Target, an SH3b domain-containing protein from an unclassified Alkalinema: MILLAISPRAVANHAFYTKPEINSSGDYLTNAGPVQGSVSSGSLQAGALWRVVSSRLNCRQDSELTAAISRTFSQGTILQADLGRGGSDEVLYNAKDRQGKTWMRVRSRNGQSYQCYVRANKQYIQPVMTR

Starting binder, a nanobody: QVQLVESGGGLVQAEGSLRLSCLVSGDTFDDAYLGWYRQAPGKQREFVARIADPDNIEYADSVRGRFTISKDNSKKTLYLQMGSLQPEDTAVYYCRLYDEPDYWGQGTQVTVSS

The site combines strand residues L57, N58, R60, K101 and R119 of the target with its loop residues L65, T66, I69, R98, Q99 and Y124. Numbering is sequential along each chain, with no antibody scheme, and "position" always refers to the binder. None of these binders has been made or tested, so all structures and binding effects are predictions. The starting binder is the first lead.

What does R to L at position 50 do? This CDR2 arginine rests against target T66. The calculation strongly disfavors the variant and finds no reliable pose. Leucine may lack the reach or polarity needed here.

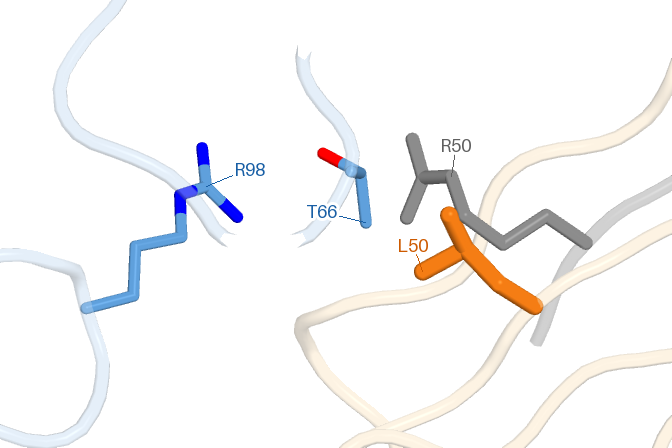
R to L at position 50 near target T66 and R98, with the old side chain gray, the new one orange and target residues blue. These views use one predicted model apiece and draw its polar contacts as dashes; some don't hold up in repeat predictions, and the text doesn't count them.

What about Y to I at position 33, N to D at 56 and D to E at 99? In CDR1, Y33 packs against target T66; in CDR2, N56 hydrogen-bonds to target R98; in CDR3, the D99 backbone hydrogen-bonds to target R60. The model makes this variant more likely to bind, and it becomes the current lead. I33 and E99 keep those contacts, while D56 forms a salt bridge with target R98. That charge pairing may help, though no edit is isolated.

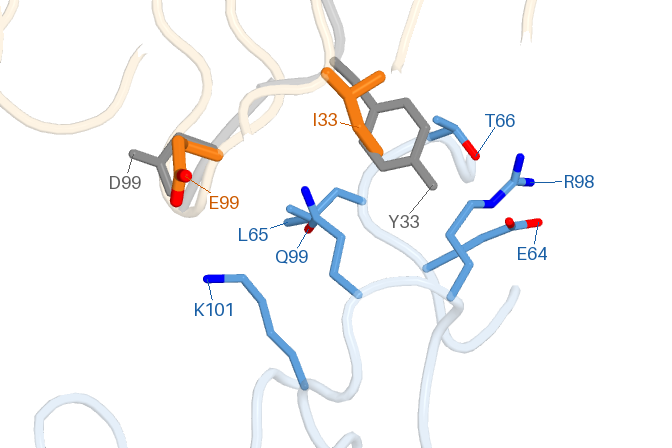
Y to I at position 33 and D to E at 99, with target L65, T66, R98 and Q99.

How does R to G at position 96 fare? This CDR3 arginine lies near target R60, a like charge. Binding is far less likely by the model, which cannot place the variant confidently. Glycine removes possible repulsion, but perhaps also bulk that supports the loop.

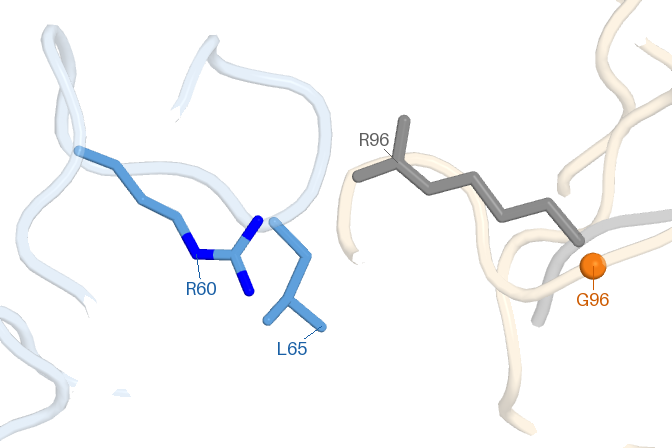
R to G at position 96, overlaid on the lead's pose, with target R60 and L65.

What follows from Y to I at position 98? The CDR3 tyrosine packs against target L65 and T66. The edit is heavily disfavored by the calculation, with no dependable pose. A short, branched side chain probably cannot cover this patch as a flat ring does.

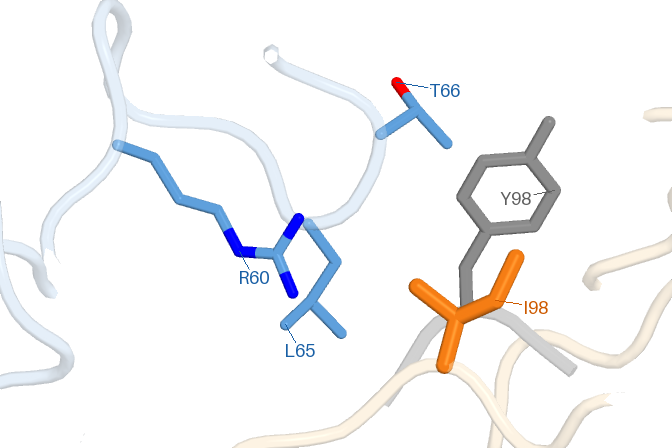
Y to I at position 98, with target R60, L65 and T66.

Suppose the edits are D to Y at position 31, Y to W at 98 and P to T at 101? In CDR1, the D31 backbone hydrogen-bonds to target Q99; Y98 covers target L65 and T66, and P101 in CDR3 grazes target N58. By the model, this variant is much less likely to bind. No clear pose emerges. Tryptophan may be too large, but any edit could be responsible.

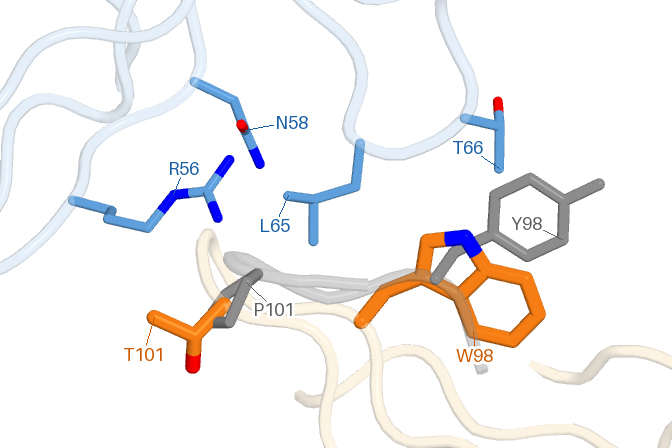
Y to W at position 98 and P to T at 101, with target N58, L65 and T66.

What comes of A to T at position 32, Y to V at 98 and E to Y at 100? A32 in CDR1 brushes target Q99, and Y98 lies on target L65 and T66. E100 in CDR3 packs against target L57, N58, R119 and Y124, hydrogen-bonds to N58 and, through its backbone, to Y124, and forms a salt bridge with R60. The calculation comes down hard against the variant, leaving its placement uncertain. Losing both ring and charge is a plausible cause.

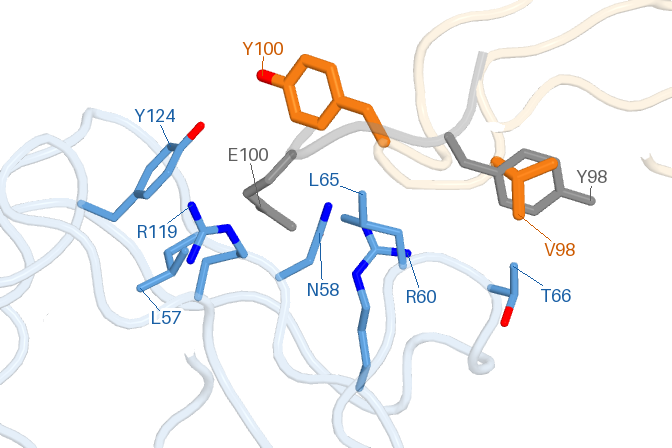
E to Y at position 100 and Y to V at 98, overlaid on the lead's pose, with target N58, R60, L65 and T66.

And D to R at position 31, E to G at 100 and D to P at 102? The D31 backbone bonds to target Q99, while CDR3's E100 and D102 both pair with target R60. Predicted binding becomes far less likely, without a trustworthy pose. Stripping acids from beside an arginine may explain this, as may a reshaped loop.

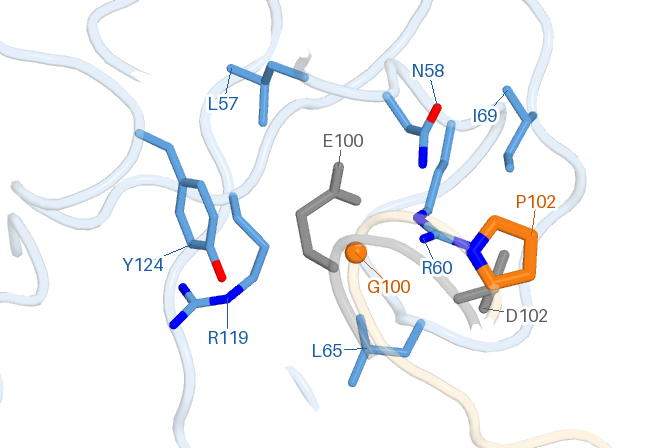
E to G at position 100 and D to P at 102, overlaid on the lead's pose, with target N58, R60 and R119.

How does the model treat Y to M at position 98? The tyrosine sits on target L65 and T66. The variant is strongly disfavored and has no settled pose. Methionine is hydrophobic and flexible, so greasiness alone seems insufficient.

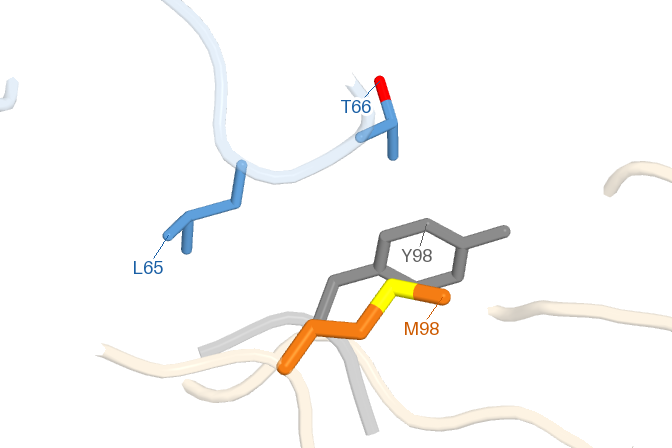
Y to M at position 98, with target L65 and T66.

What happens with R to W at position 50, Y to F at 98 and E to M at 100? R50 and Y98 both touch target T66, and E100 bonds to target N58 and R60. The model finds binding much less likely and offers no firm pose. With several contacts altered together, the value of the tyrosine's hydroxyl remains unknown.

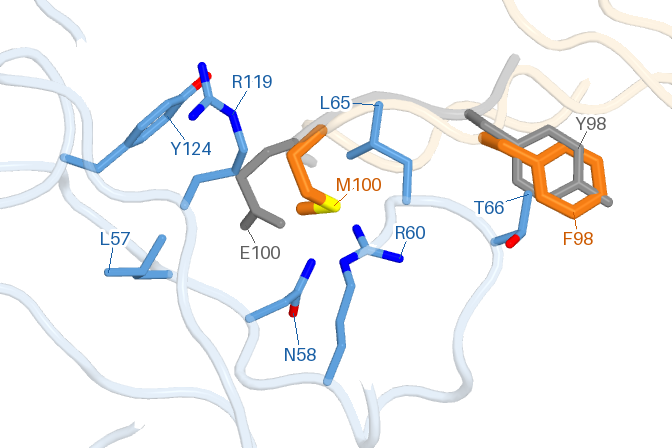
E to M at position 100 and Y to F at 98, overlaid on the lead's pose, with target N58, R60, L65 and T66.

What is the effect of E to H at position 100 alone? The glutamate engages target N58 and R60, close to R119. This edit is sharply disfavored, and the pose is unreliable. Histidine can hydrogen-bond but lacks the negative charge these target arginines probably call for.

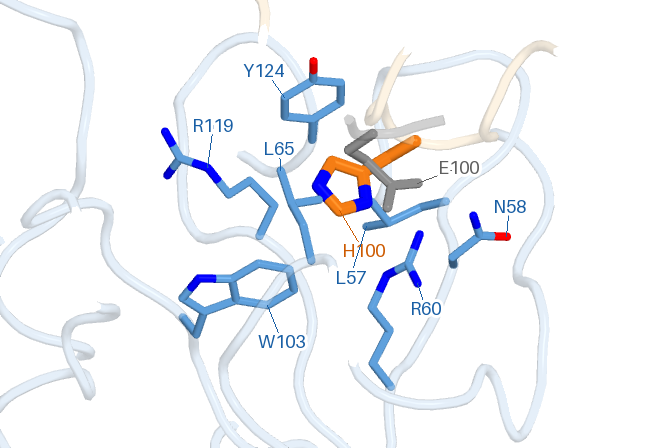
E to H at position 100, with target L57, N58, R60, R119 and Y124.

Where do D to H at position 31, I to N at 33 and R to Y at 96 lead? D31 bonds to target Q99, I33 touches target T66, and R96 neighbors target R60. The calculation has no real preference, so the current lead stays. H31 makes no lasting contact, N33 still packs against target T66, and Y96 skims target R60 and I69. D102 trades target R60 for a salt bridge with target R56 and a hydrogen bond to target N58. Gains and losses may cancel, and arginine at 96 appears replaceable in this setting.

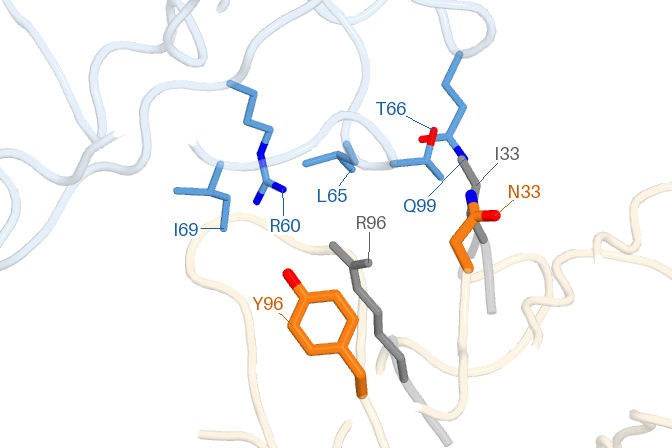
I to N at position 33 and R to Y at 96, with target R60, T66, I69 and Q99.

What about I to L at position 33, D to N at 56 and E to D at 58? I33 meets target T66, D56 pairs with target R98, and E58 in CDR2 has no consistent contact. The variant is far less likely to bind, by the model, and is not confidently docked. Removing the charge at 56 may contribute, though the starting binder has asparagine there and still docks.

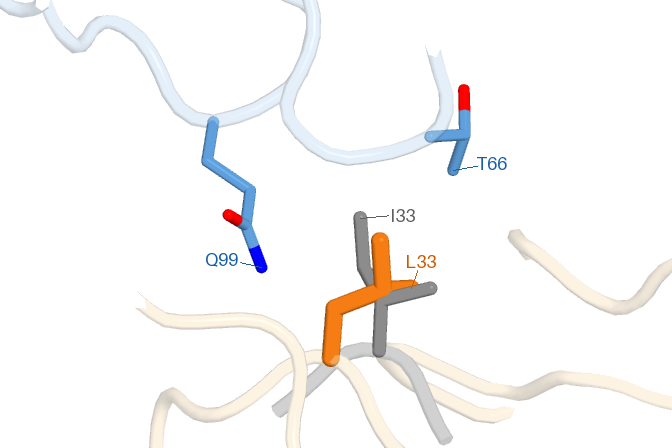
I to L at position 33, with target T66 and Q99.

How do I to N at position 33, P to T at 101 and D to S at 102 combine? The old residues respectively touch target T66, graze target N58 and pair with target R60. The calculation strongly disfavors the set, giving no convincing pose. Since N33 is tolerated in another combination, suspicion leans toward losing the proline's stiffness or the aspartate's charge.

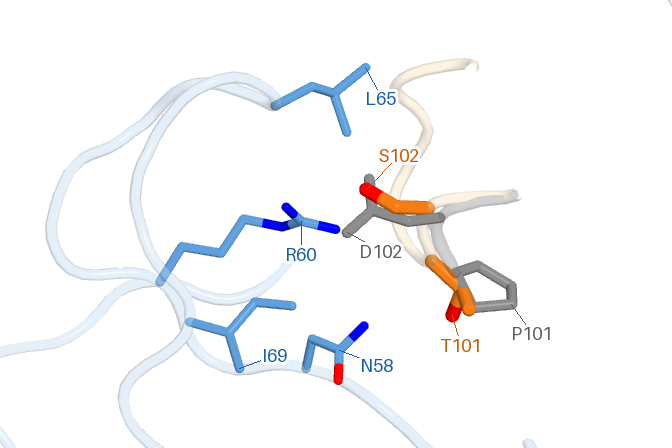
D to S at position 102 and P to T at 101, overlaid on the lead's pose, with target N58 and R60.

What results from D to L at position 31, R to T at 50 and P to F at 101? D31 bonds to target Q99, R50 leans on target T66, and P101 just reaches target N58. Modelled binding is much less likely, and the pose is unresolved. This fits a need for R50 without isolating it.

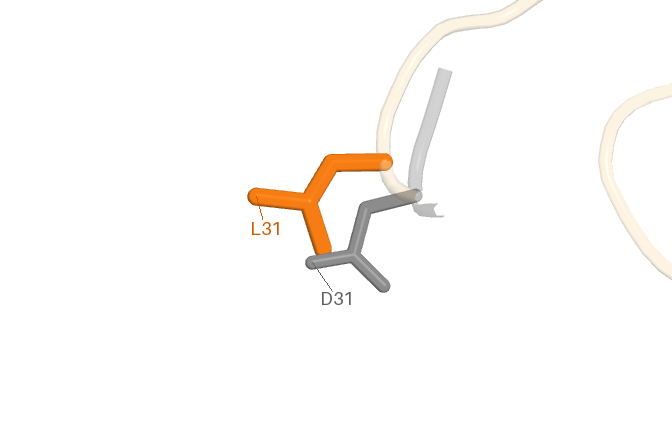
D to L at position 31, overlaid on the lead's pose, with no target residue close enough to draw.

What do D to R at position 55 and E to K at 58 bring? Neither CDR2 acid contacts the target consistently. The calculation favors this variant, which becomes the current lead. The new residues make no regular contact either, so the contacts do not explain the gain.

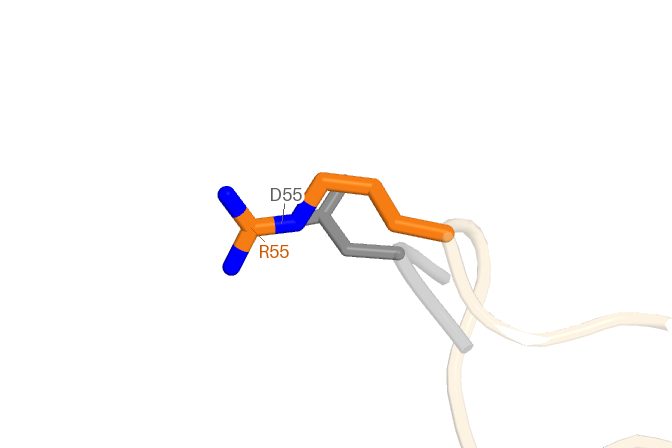
D to R at position 55, with no target residue close enough to draw.

What of D to N at position 31, I to K at 33 and R to L at 96? The old residues lie by target Q99, T66 and R60, respectively. By the model, binding is far less likely, with no secure pose. Lysine may sit poorly near target R98, or leucine may support CDR3 inadequately; the edits cannot be separated.

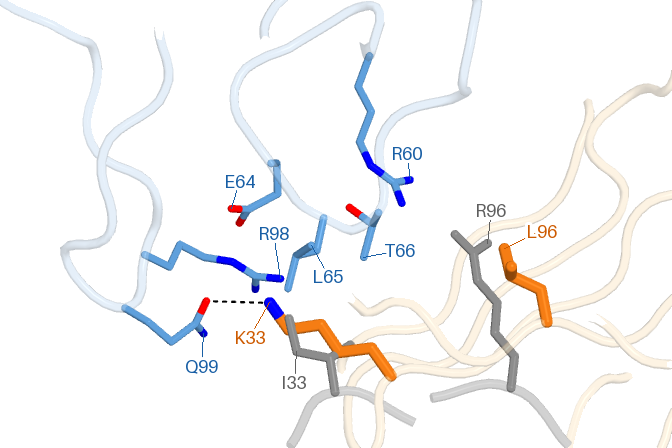
I to K at position 33 and R to L at 96, with target R60, T66, R98 and Q99.

How does A to L at position 52 turn out? This CDR2 alanine has no stable target contact. The variant is more likely to bind, by the model, and takes over as the current lead. L52 packs against target Q99, probably filling space that alanine cannot reach. Binder R50 now lies near the like-charged target R98, at no evident net cost.

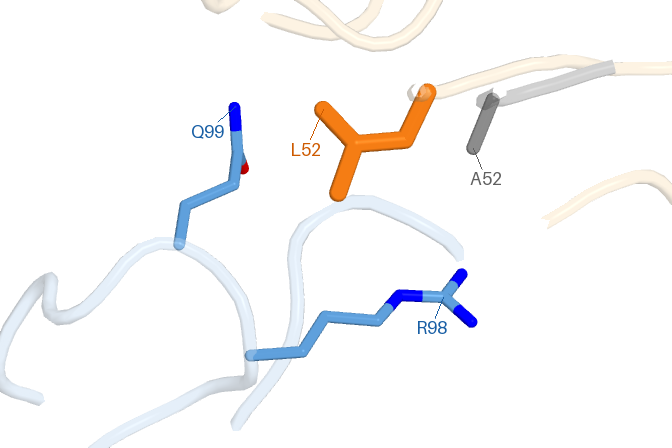
A to L at position 52, with target R98 and Q99.

And I to L at position 33 by itself? In the current lead, the isoleucine packs against target T66 and Q99. The edit is disfavored by the calculation and is not kept. Leucine only brushes both residues, and the E99 backbone loses its hydrogen bond to target R60. The side chains are equal in size, so their branching likely matters.

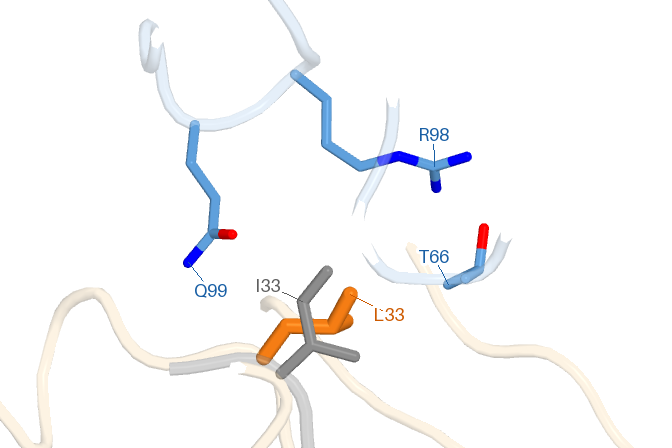
I to L at position 33, with target T66, R98 and Q99.

The best design carries I33, L52, R55, D56, K58 and E99. It has a confidently modelled interface and is predicted to be far more likely to bind than the start.

Its sequence: QVQLVESGGGLVQAEGSLRLSCLVSGDTFDDAILGWYRQAPGKQREFVARILDPRDIKYADSVRGRFTISKDNSKKTLYLQMGSLQPEDTAVYYCRLYEEPDYWGQGTQVTVSS

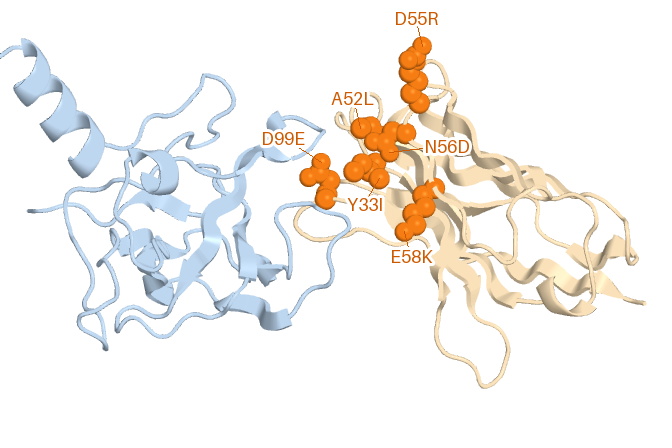
The final complex, with the target pale blue, the binder pale orange and side chains that differ from the start as orange spheres.

For this target, the predictions favor acids facing its arginines: above all binder E100 at target N58 and R60, with less direct support for D102 at target R60 and D56 at target R98. They also favor close packing on the target's loops, with binder Y98 on L65 and T66, R50 on T66, I33 on T66 and Q99, and L52 on Q99. Basic residues at positions 55 and 58 are favored as a pair, for reasons unknown.

The calculations argue against replacing R50, Y98 or E100, since every variant that does so is strongly disfavored. They also discourage leucine at position 33 and glycine at 96, where a large side chain seems preferable even if it brings a like charge near the target.